# Designing a nanobody against ParE

The target is the plasmid stabilization protein ParE from Inquilinus.

Target sequence: MARRRWQVRLTVEAEQDLVSIIAWTRRTFSASQARRYNETIIRAAAILANGPSVLGSIARDGVRPGIRTLHIAKSGRAGRHLLIYRQAGDNLITVLRILHDAMDLAQHLPADDDAE

Starting nanobody, numbered sequentially along the chain: QVQLVESGGGLVQAGDSLRLSCAASGRTFSSYAMGWFRQALGKEREFVAVINGSGGSTYYTDSVKGRFTISRDNAKNTVYLQMNSLKPEDTAVYYCARAQFQGIFLGRGGLLYDYWGQGTQVTVSS

Backbone model:
């Protein structure tokens, strides 16, 4: 069977987003709900190991060329966040941000040359 | 299901080398990225190094680049951290961790890892 699996990396900014989301969830609901939401977000990121154009992914070239989003609800669990990502070289996907689905993408994207 | 056991810690002098090992139980070890973290007394746990499942890609925190090398032996289900030119600021409990899902690579945040070892103490005296 084809063994082409994409590597998925979070930038420093995306990891900071995750920390903030999980800290807010723990304060607002519970430690157990925060752990479950962390798993939900990471499940969604793991979907990207199948490639940048997975089912449910949306191209956002009008906002920034090469940017795609995947709503974390595509993991099969409830969630209110988008993974904002791009292909970053051969067989690598970089998640640039994890933003609430109500946020304006253009105002919250990092500069093109700073993805880590 | 998965157990991670670190070994190889100890008391050494500044400038010495030390090699940490992390033995993993369970199946599909080679499918998961593995990381090393450390926690100094009174500080938050911090990222040290990560290696992808095949061993072909690595990433290090800046303070250890050029001194530490992460590697893995998938036949032995073991990940290593070779620590050269040790400094007193490297003193910490070192933890091995496994990434939550297959295919996720080079994550620096502890929230990306779901199995953790109990840690091994490394003490570097001046």
């Amino acid at each position: 069977m084809a063994r082409r699996r994409w590597q998925v990396r979070l930038t420093v900014e995306a990891e900071q987003d995750l920390v903030s989301i999980i800290a807010w969830t723990r304060r607002t609901f519970s430690a157990s709900q925060a752990r479950r939401y962390n798993e939900t977000i990471i499940r969604a990121a793991a979907i990207l190991a199948n490639g940048p154009s997975v089912l449910g992914s949306i191209a956002r070239d009008g906002v920034r060329p090469g940017i795609r989003t995947l709503h974390i609800a595509k993991s099969g669990r409830a969630g209110r966040h988008l993974l904002i990502y791009r292909q970053a070289g051969d067989n690598l996907i970089t998640v640039l941000r994890i933003l609430h689905d109500a946020m304006d993408l253009a105002q919250h994207l990092p500069a093109d040359d700073d993805a880590e | 299901q998965v157990q991670l056991v670190e070994s190889g810690g100890g008391l050494v002098q500044a400038g010495d080398s030390l090699r940490l090992s992390c033995a993993a139980s369970g199946r599909t070890f080679s499918s998961y990225a593995m990381g090393w973290f450390r926690q100094a007394l009174g500080k938050e746990r911090e990222f040290v190094a990560v290696i992808n499942g095949s061993g072909g890609s690595t990433y290090y925190t800046d303070s250890v680049k050029g001194r530490f090398t992460i590697s893995r032996d998938n036949a032995k289900n073991t990940v290593y951290l070779q620590m050269n030119s040790l400094k007193p600021e490297d003193t910490a409990v070192y933890y091995c961790a496994r990434a939550q899902f297959q295919g996720i690579f080079l994550g620096r945040g502890g929230l990306l890892y779901d199995y953790w070892g109990q840690g091994t103490q490394v003490t570097v005296s001046s």

None of these binders has been made or tested, so all structures and binding effects are predictions.

## N52->G, G103->S and L106->I

What happens when the binder takes N52->G in CDR2, with G103->S and L106->I in CDR3?

Result: Predicted affinity decreases sharply. In the starting design, N52 grazes the target's Q7, G103 brushes W6 through V8, and L106 rests against R9. The variant has no reliable modelled placement, so the loss cannot be traced to one change.

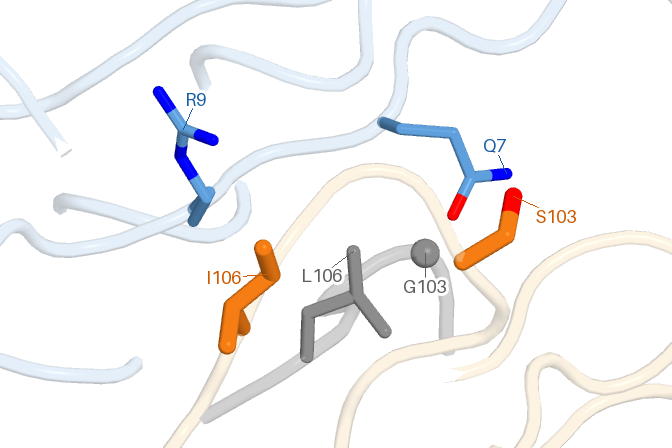
G103->S and L106->I are laid onto the earlier pose near target Q7 and R9, with old side chains gray, new ones orange and target residues blue. The close-ups each come from a single predicted structure, whose polar contacts are dashed; the description keeps to bonds found in a majority of the models.

## F101->L, F105->H and R108->K

How does CDR3 respond to F101->L, F105->H and R108->K?

Result: The variant is predicted to bind far more weakly, with no dependable pose. Originally, F101 lies against target E39, I42, R43 and A46, while F105 touches Q7 and forms a backbone-to-backbone hydrogen bond with V8. R108 hydrogen-bonds through its backbone to target E15 and forms a salt bridge with E116. Lysine keeps the charge, but the set as a whole is not tolerated.

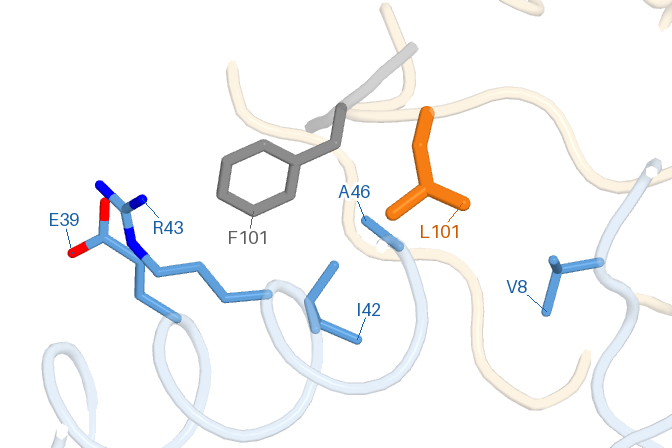
F101->L is laid onto the earlier pose beside target V8, E39, I42, R43 and A46.

## R108->P

What does R108->P do alone?

Result: It is predicted to destabilize the complex greatly, leaving the binder's position uncertain. Proline has neither a backbone NH nor a positive charge, so it probably forfeits both of arginine's links, to target E15 and E116.

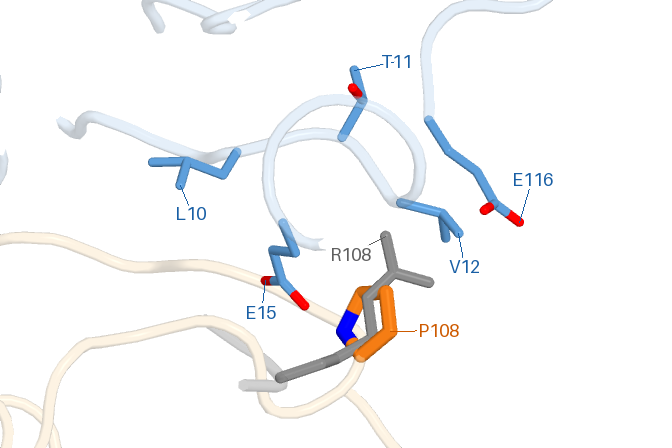
R108->P is laid onto the earlier pose near target L10, T11, V12, E15 and E116.

## N52->Y, F105->Q and R108->V

Where do N52->Y, F105->Q and R108->V take the binder?

Result: By the model, it is much less likely to bind, and no clear pose emerges. The first two changes alter residues beside target Q7, while valine removes the charge that pairs with E116. Any of them could contribute.

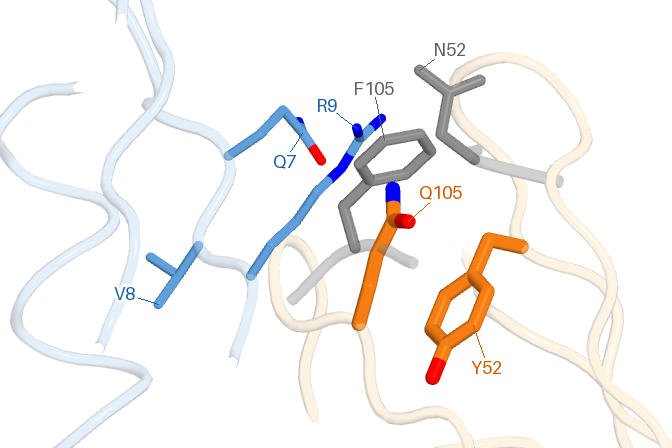
F105->Q and N52->Y are shown with target Q7, V8 and R9.

## F101->T, G107->K and R108->T

What is the effect of F101->T, G107->K and R108->T?

Result: The variant underperforms heavily in silico and has no settled placement. Threonines replace the ring against target I42 and the arginine at E15, while lysine adds bulk where G107 only skims E15. Their effects cannot be separated, and the starting sequence remains the working design.

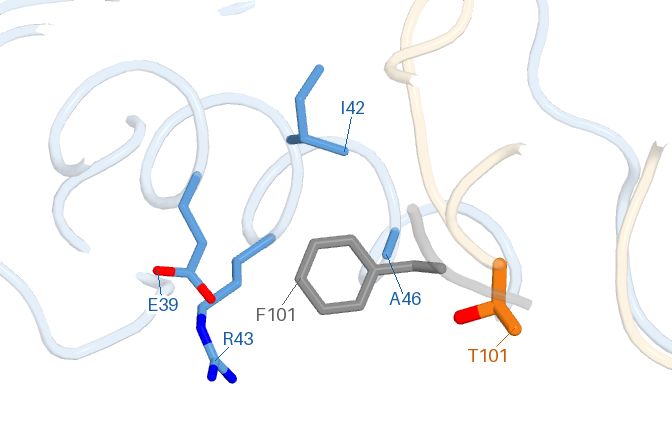
F101->T is laid onto the earlier pose beside target E39, I42, R43 and A46.

## Q102->P and I104->F

How does the binder fare with Q102->P and I104->F?

Result: Predicted affinity increases, and this becomes the working design. Position 102 grazes target R5 before and after. I104 touches target A46, whereas F104 has no consistent partner in this model, so these contacts do not explain the gain. Proline may help by limiting the loop's flexibility.

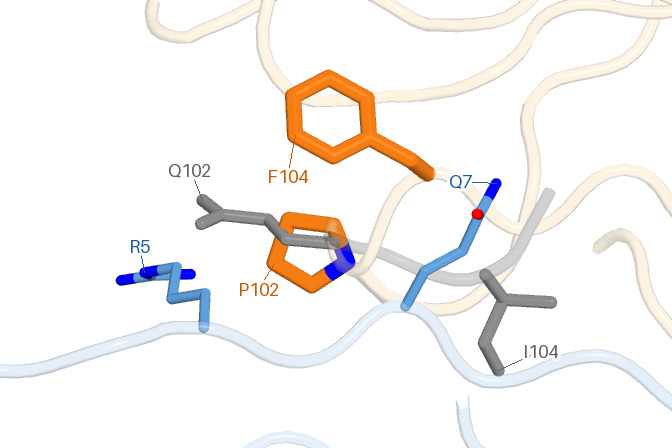
I104->F and Q102->P appear near target R5 and Q7, with the old binder laid onto the new pose.

## F101->Y, F105->R and G109->S

What follows from F101->Y, F105->R and G109->S?

Result: The variant is predicted to bind more tightly, and all three changes are carried forward. In the preceding design, F105 leans on target V8 and L10. R105 instead lies against Q7 and makes the backbone bond to V8 seen in the starting design.

Y101 keeps target A46 but loses I42, S109 retains the backbone bond to E15, and binder R108 gains contact with V12. Better pairing with the target strand is a plausible reason, though no change is isolated.

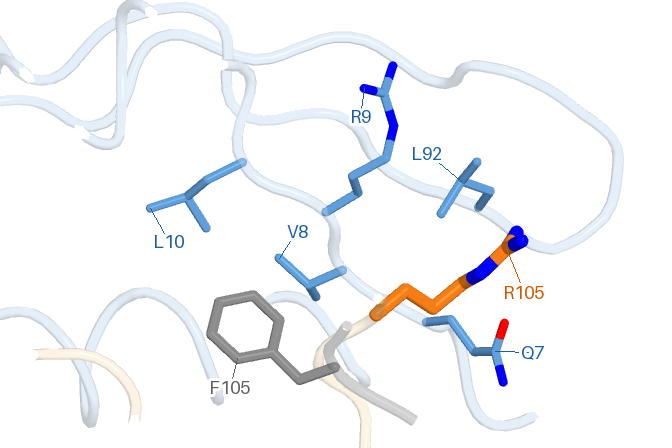
F105->R is shown with target Q7, V8, R9, L10 and L92.

## Y101->I

What difference does Y101->I make?

Result: Predicted affinity is essentially unchanged, and the working design keeps tyrosine. Isoleucine touches target I42 as well as A46, while tyrosine here touches only A46. This helical patch seems to accept either a ring or a branched hydrocarbon.

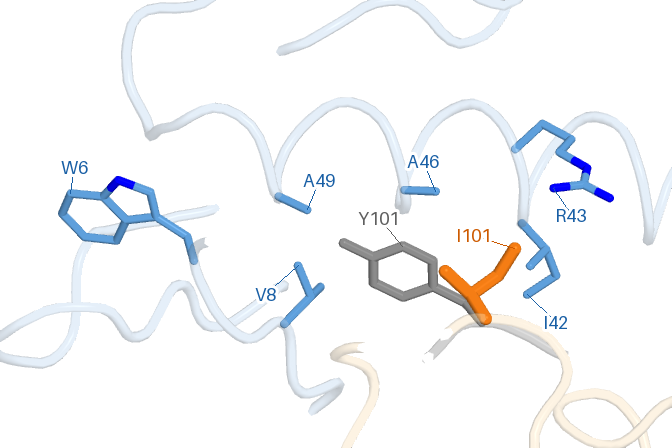
Y101->I is shown with target W6, V8, I42, R43, A46 and A49.

## G103->N, R108->E and L111->P

How do G103->N, R108->E and L111->P affect the complex?

Result: They are predicted to destabilize it severely, and the model cannot place the binder reliably. In the working design, G103 bonds backbone to backbone with target V8. R108 touches V12, hydrogen-bonds to the L10 backbone and forms salt bridges with E15 and E116, which glutamate would probably repel. L111 nestles against target L18, V19, I22 and N38, with a backbone bond to N38 that proline could disrupt.

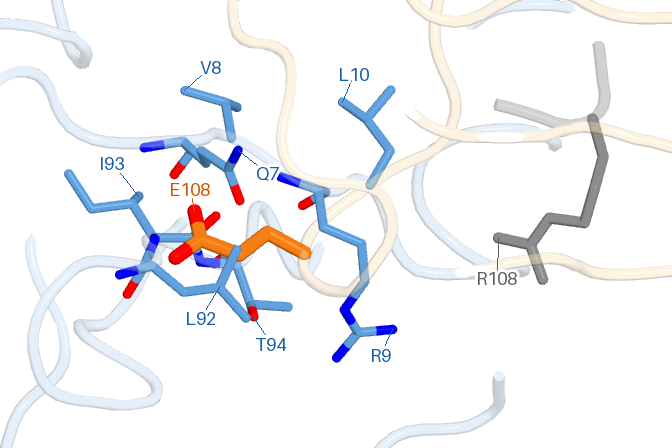
R108->E is laid onto the earlier pose, with target Q7 through L10 and L92 through T94 drawn.

## A99->P

What comes of A99->P, near the start of CDR3?

Result: The variant outperforms in silico and becomes the working design. Neither alanine nor proline makes lasting contact with the target, and binder Q100 loses its contact with target I42. The benefit is probably indirect, with proline perhaps holding the loop in a suitable shape.

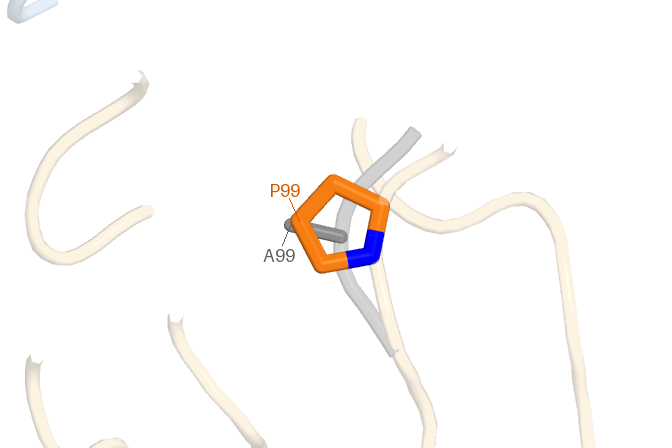
A99->P is shown with no target residue close enough to be drawn.

## F104->M and R105->L

What happens with F104->M and R105->L?

Result: The variant is predicted to bind more weakly and is set aside. In the working design, F104 now bridges target V8 on the strand and I42, A45 and A46 on the helix. Methionine reaches only V8 and A45, while L105 preserves arginine's contacts with Q7 and V8. Poorer filling of this hydrophobic patch is the likelier cause, although the changes are not tested separately.

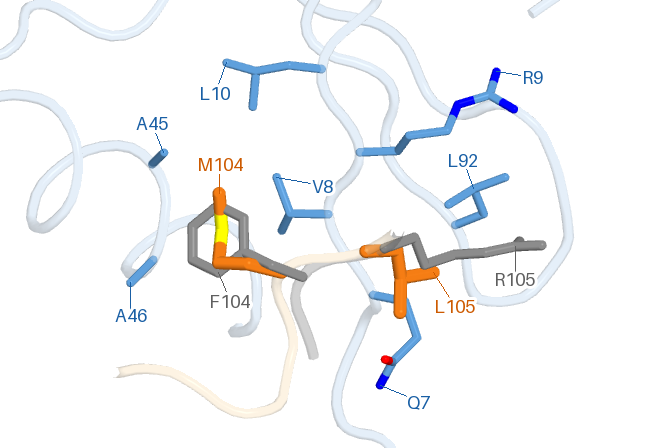
F104->M and R105->L are shown with target Q7 through L10, A45, A46 and L92.

## Y101->I and F104->E

How does Y101->I behave alongside F104->E?

Result: Predicted affinity decreases steeply, and the pose becomes uncertain. The replaced Y101 rests on target I42, R43 and A46, next to the patch F104 covers. Because Y101->I is neutral in an earlier design, suspicion falls on glutamate, whose charge would be costly to bury among nonpolar residues.

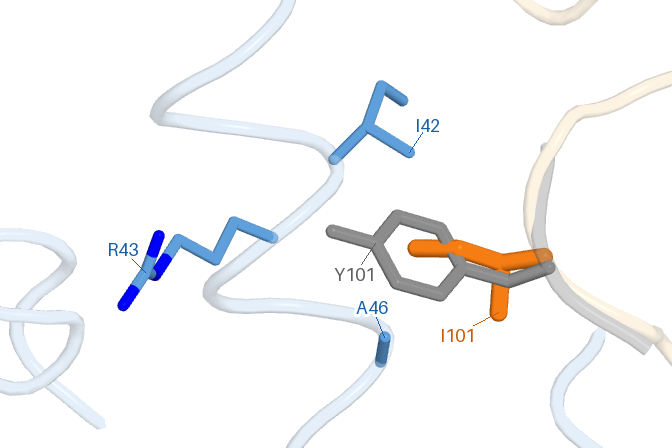
Y101->I is laid onto the earlier pose beside target I42, R43 and A46.

## R105->N and R108->W

What do R105->N and R108->W do together?

Result: The model finds the variant far less likely to bind and offers no trustworthy pose. It gives up two arginines, one along target Q7 and V8 and one against V12 and E15. Losing positive charge near E15 may matter, as may tryptophan's bulk.

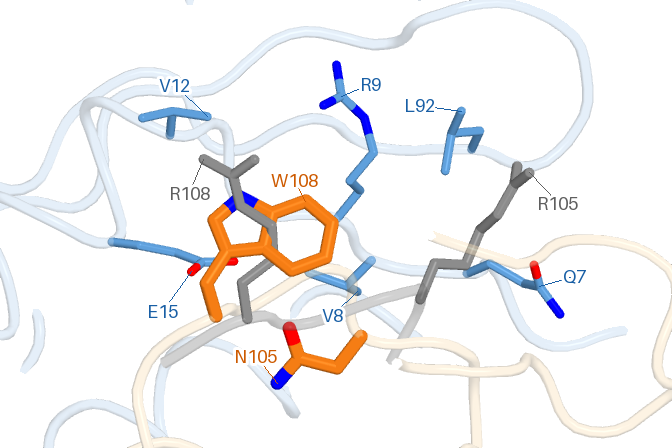
R108->W and R105->N are laid onto the earlier pose near target Q7, V8, R9, V12, E15 and L92.

## L106->I and L111->N

Where do L106->I and L111->N leave the binder?

Result: It underperforms by a wide margin in silico, without a well-defined pose. L106 now only brushes target E15, whereas L111 sits against L18, V19, I22 and N38. Polar asparagine probably suits that largely greasy surface poorly. However, L106->I also appears in an earlier poorly scoring variant and cannot be cleared.

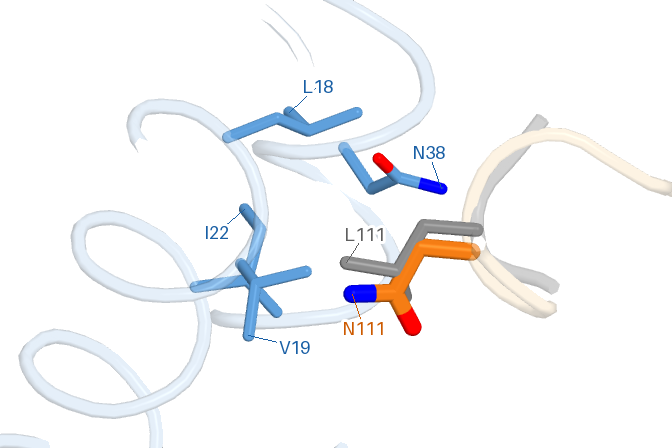
L111->N is laid onto the earlier pose beside target L18, V19, I22 and N38.

## G103->L

What is the effect of G103->L?

Result: Predicted affinity decreases, so glycine stays. Leucine keeps the backbone bond to target V8 and adds contacts with V8, A46 and A49, but binder F104 loses A46. The new side chain may crowd its neighbor, which would explain why added contacts do not help.

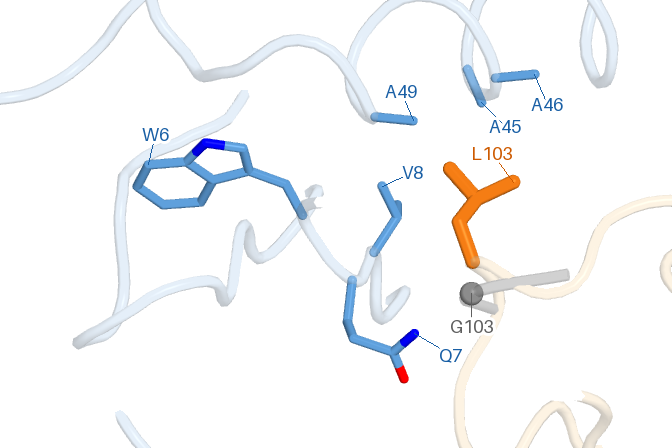
G103->L is shown with target W6, Q7, V8, A45, A46 and A49.

## The final design

The best design carries A99->P, F101->Y, Q102->P, I104->F, F105->R and G109->S. It far outperforms the starting nanobody in silico, and its interface is modelled with confidence.

Final sequence: QVQLVESGGGLVQAGDSLRLSCAASGRTFSSYAMGWFRQALGKEREFVAVINGSGGSTYYTDSVKGRFTISRDNAKNTVYLQMNSLKPEDTAVYYCARPQYPGFRLGRSGLLYDYWGQGTQVTVSS

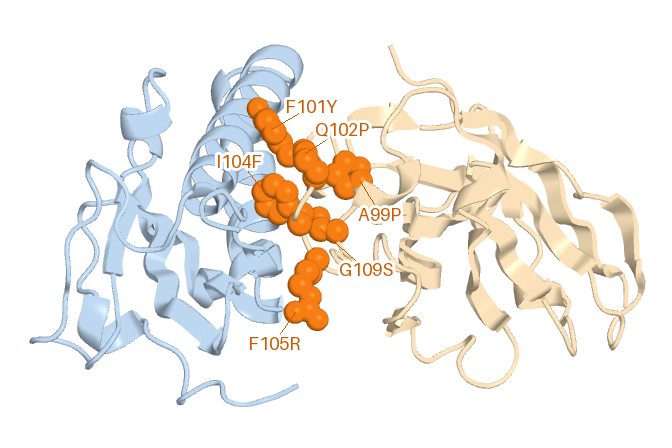
The whole final complex shows the target in pale blue, the binder in pale orange and side chains that differ from the start as orange spheres.

## What ParE wants from a binder

The predictions favor a CDR3 that pairs with the target strand at V8, through the backbones of binder G103 and R105, while covering the adjacent helices. Glycine is preferred to leucine at 103. At 104, a large nonpolar ring spans target V8, I42, A45 and A46, and at 101, tyrosine or isoleucine suits the surface around I42 and A46.

Binder R108 and S109 hold target E15 through backbone hydrogen bonds. L111 covers target L18, V19, I22 and N38, and L112 adds contact with E15 and L18. Away from the contact surface, the model favors proline at 99, and proline at 102 belongs to a favorable pair.

The predictions argue against proline at 108 and leucine at 103. On evidence from combined changes, they also discourage other replacements for R108, a negative charge at 104, and asparagine or proline at 111.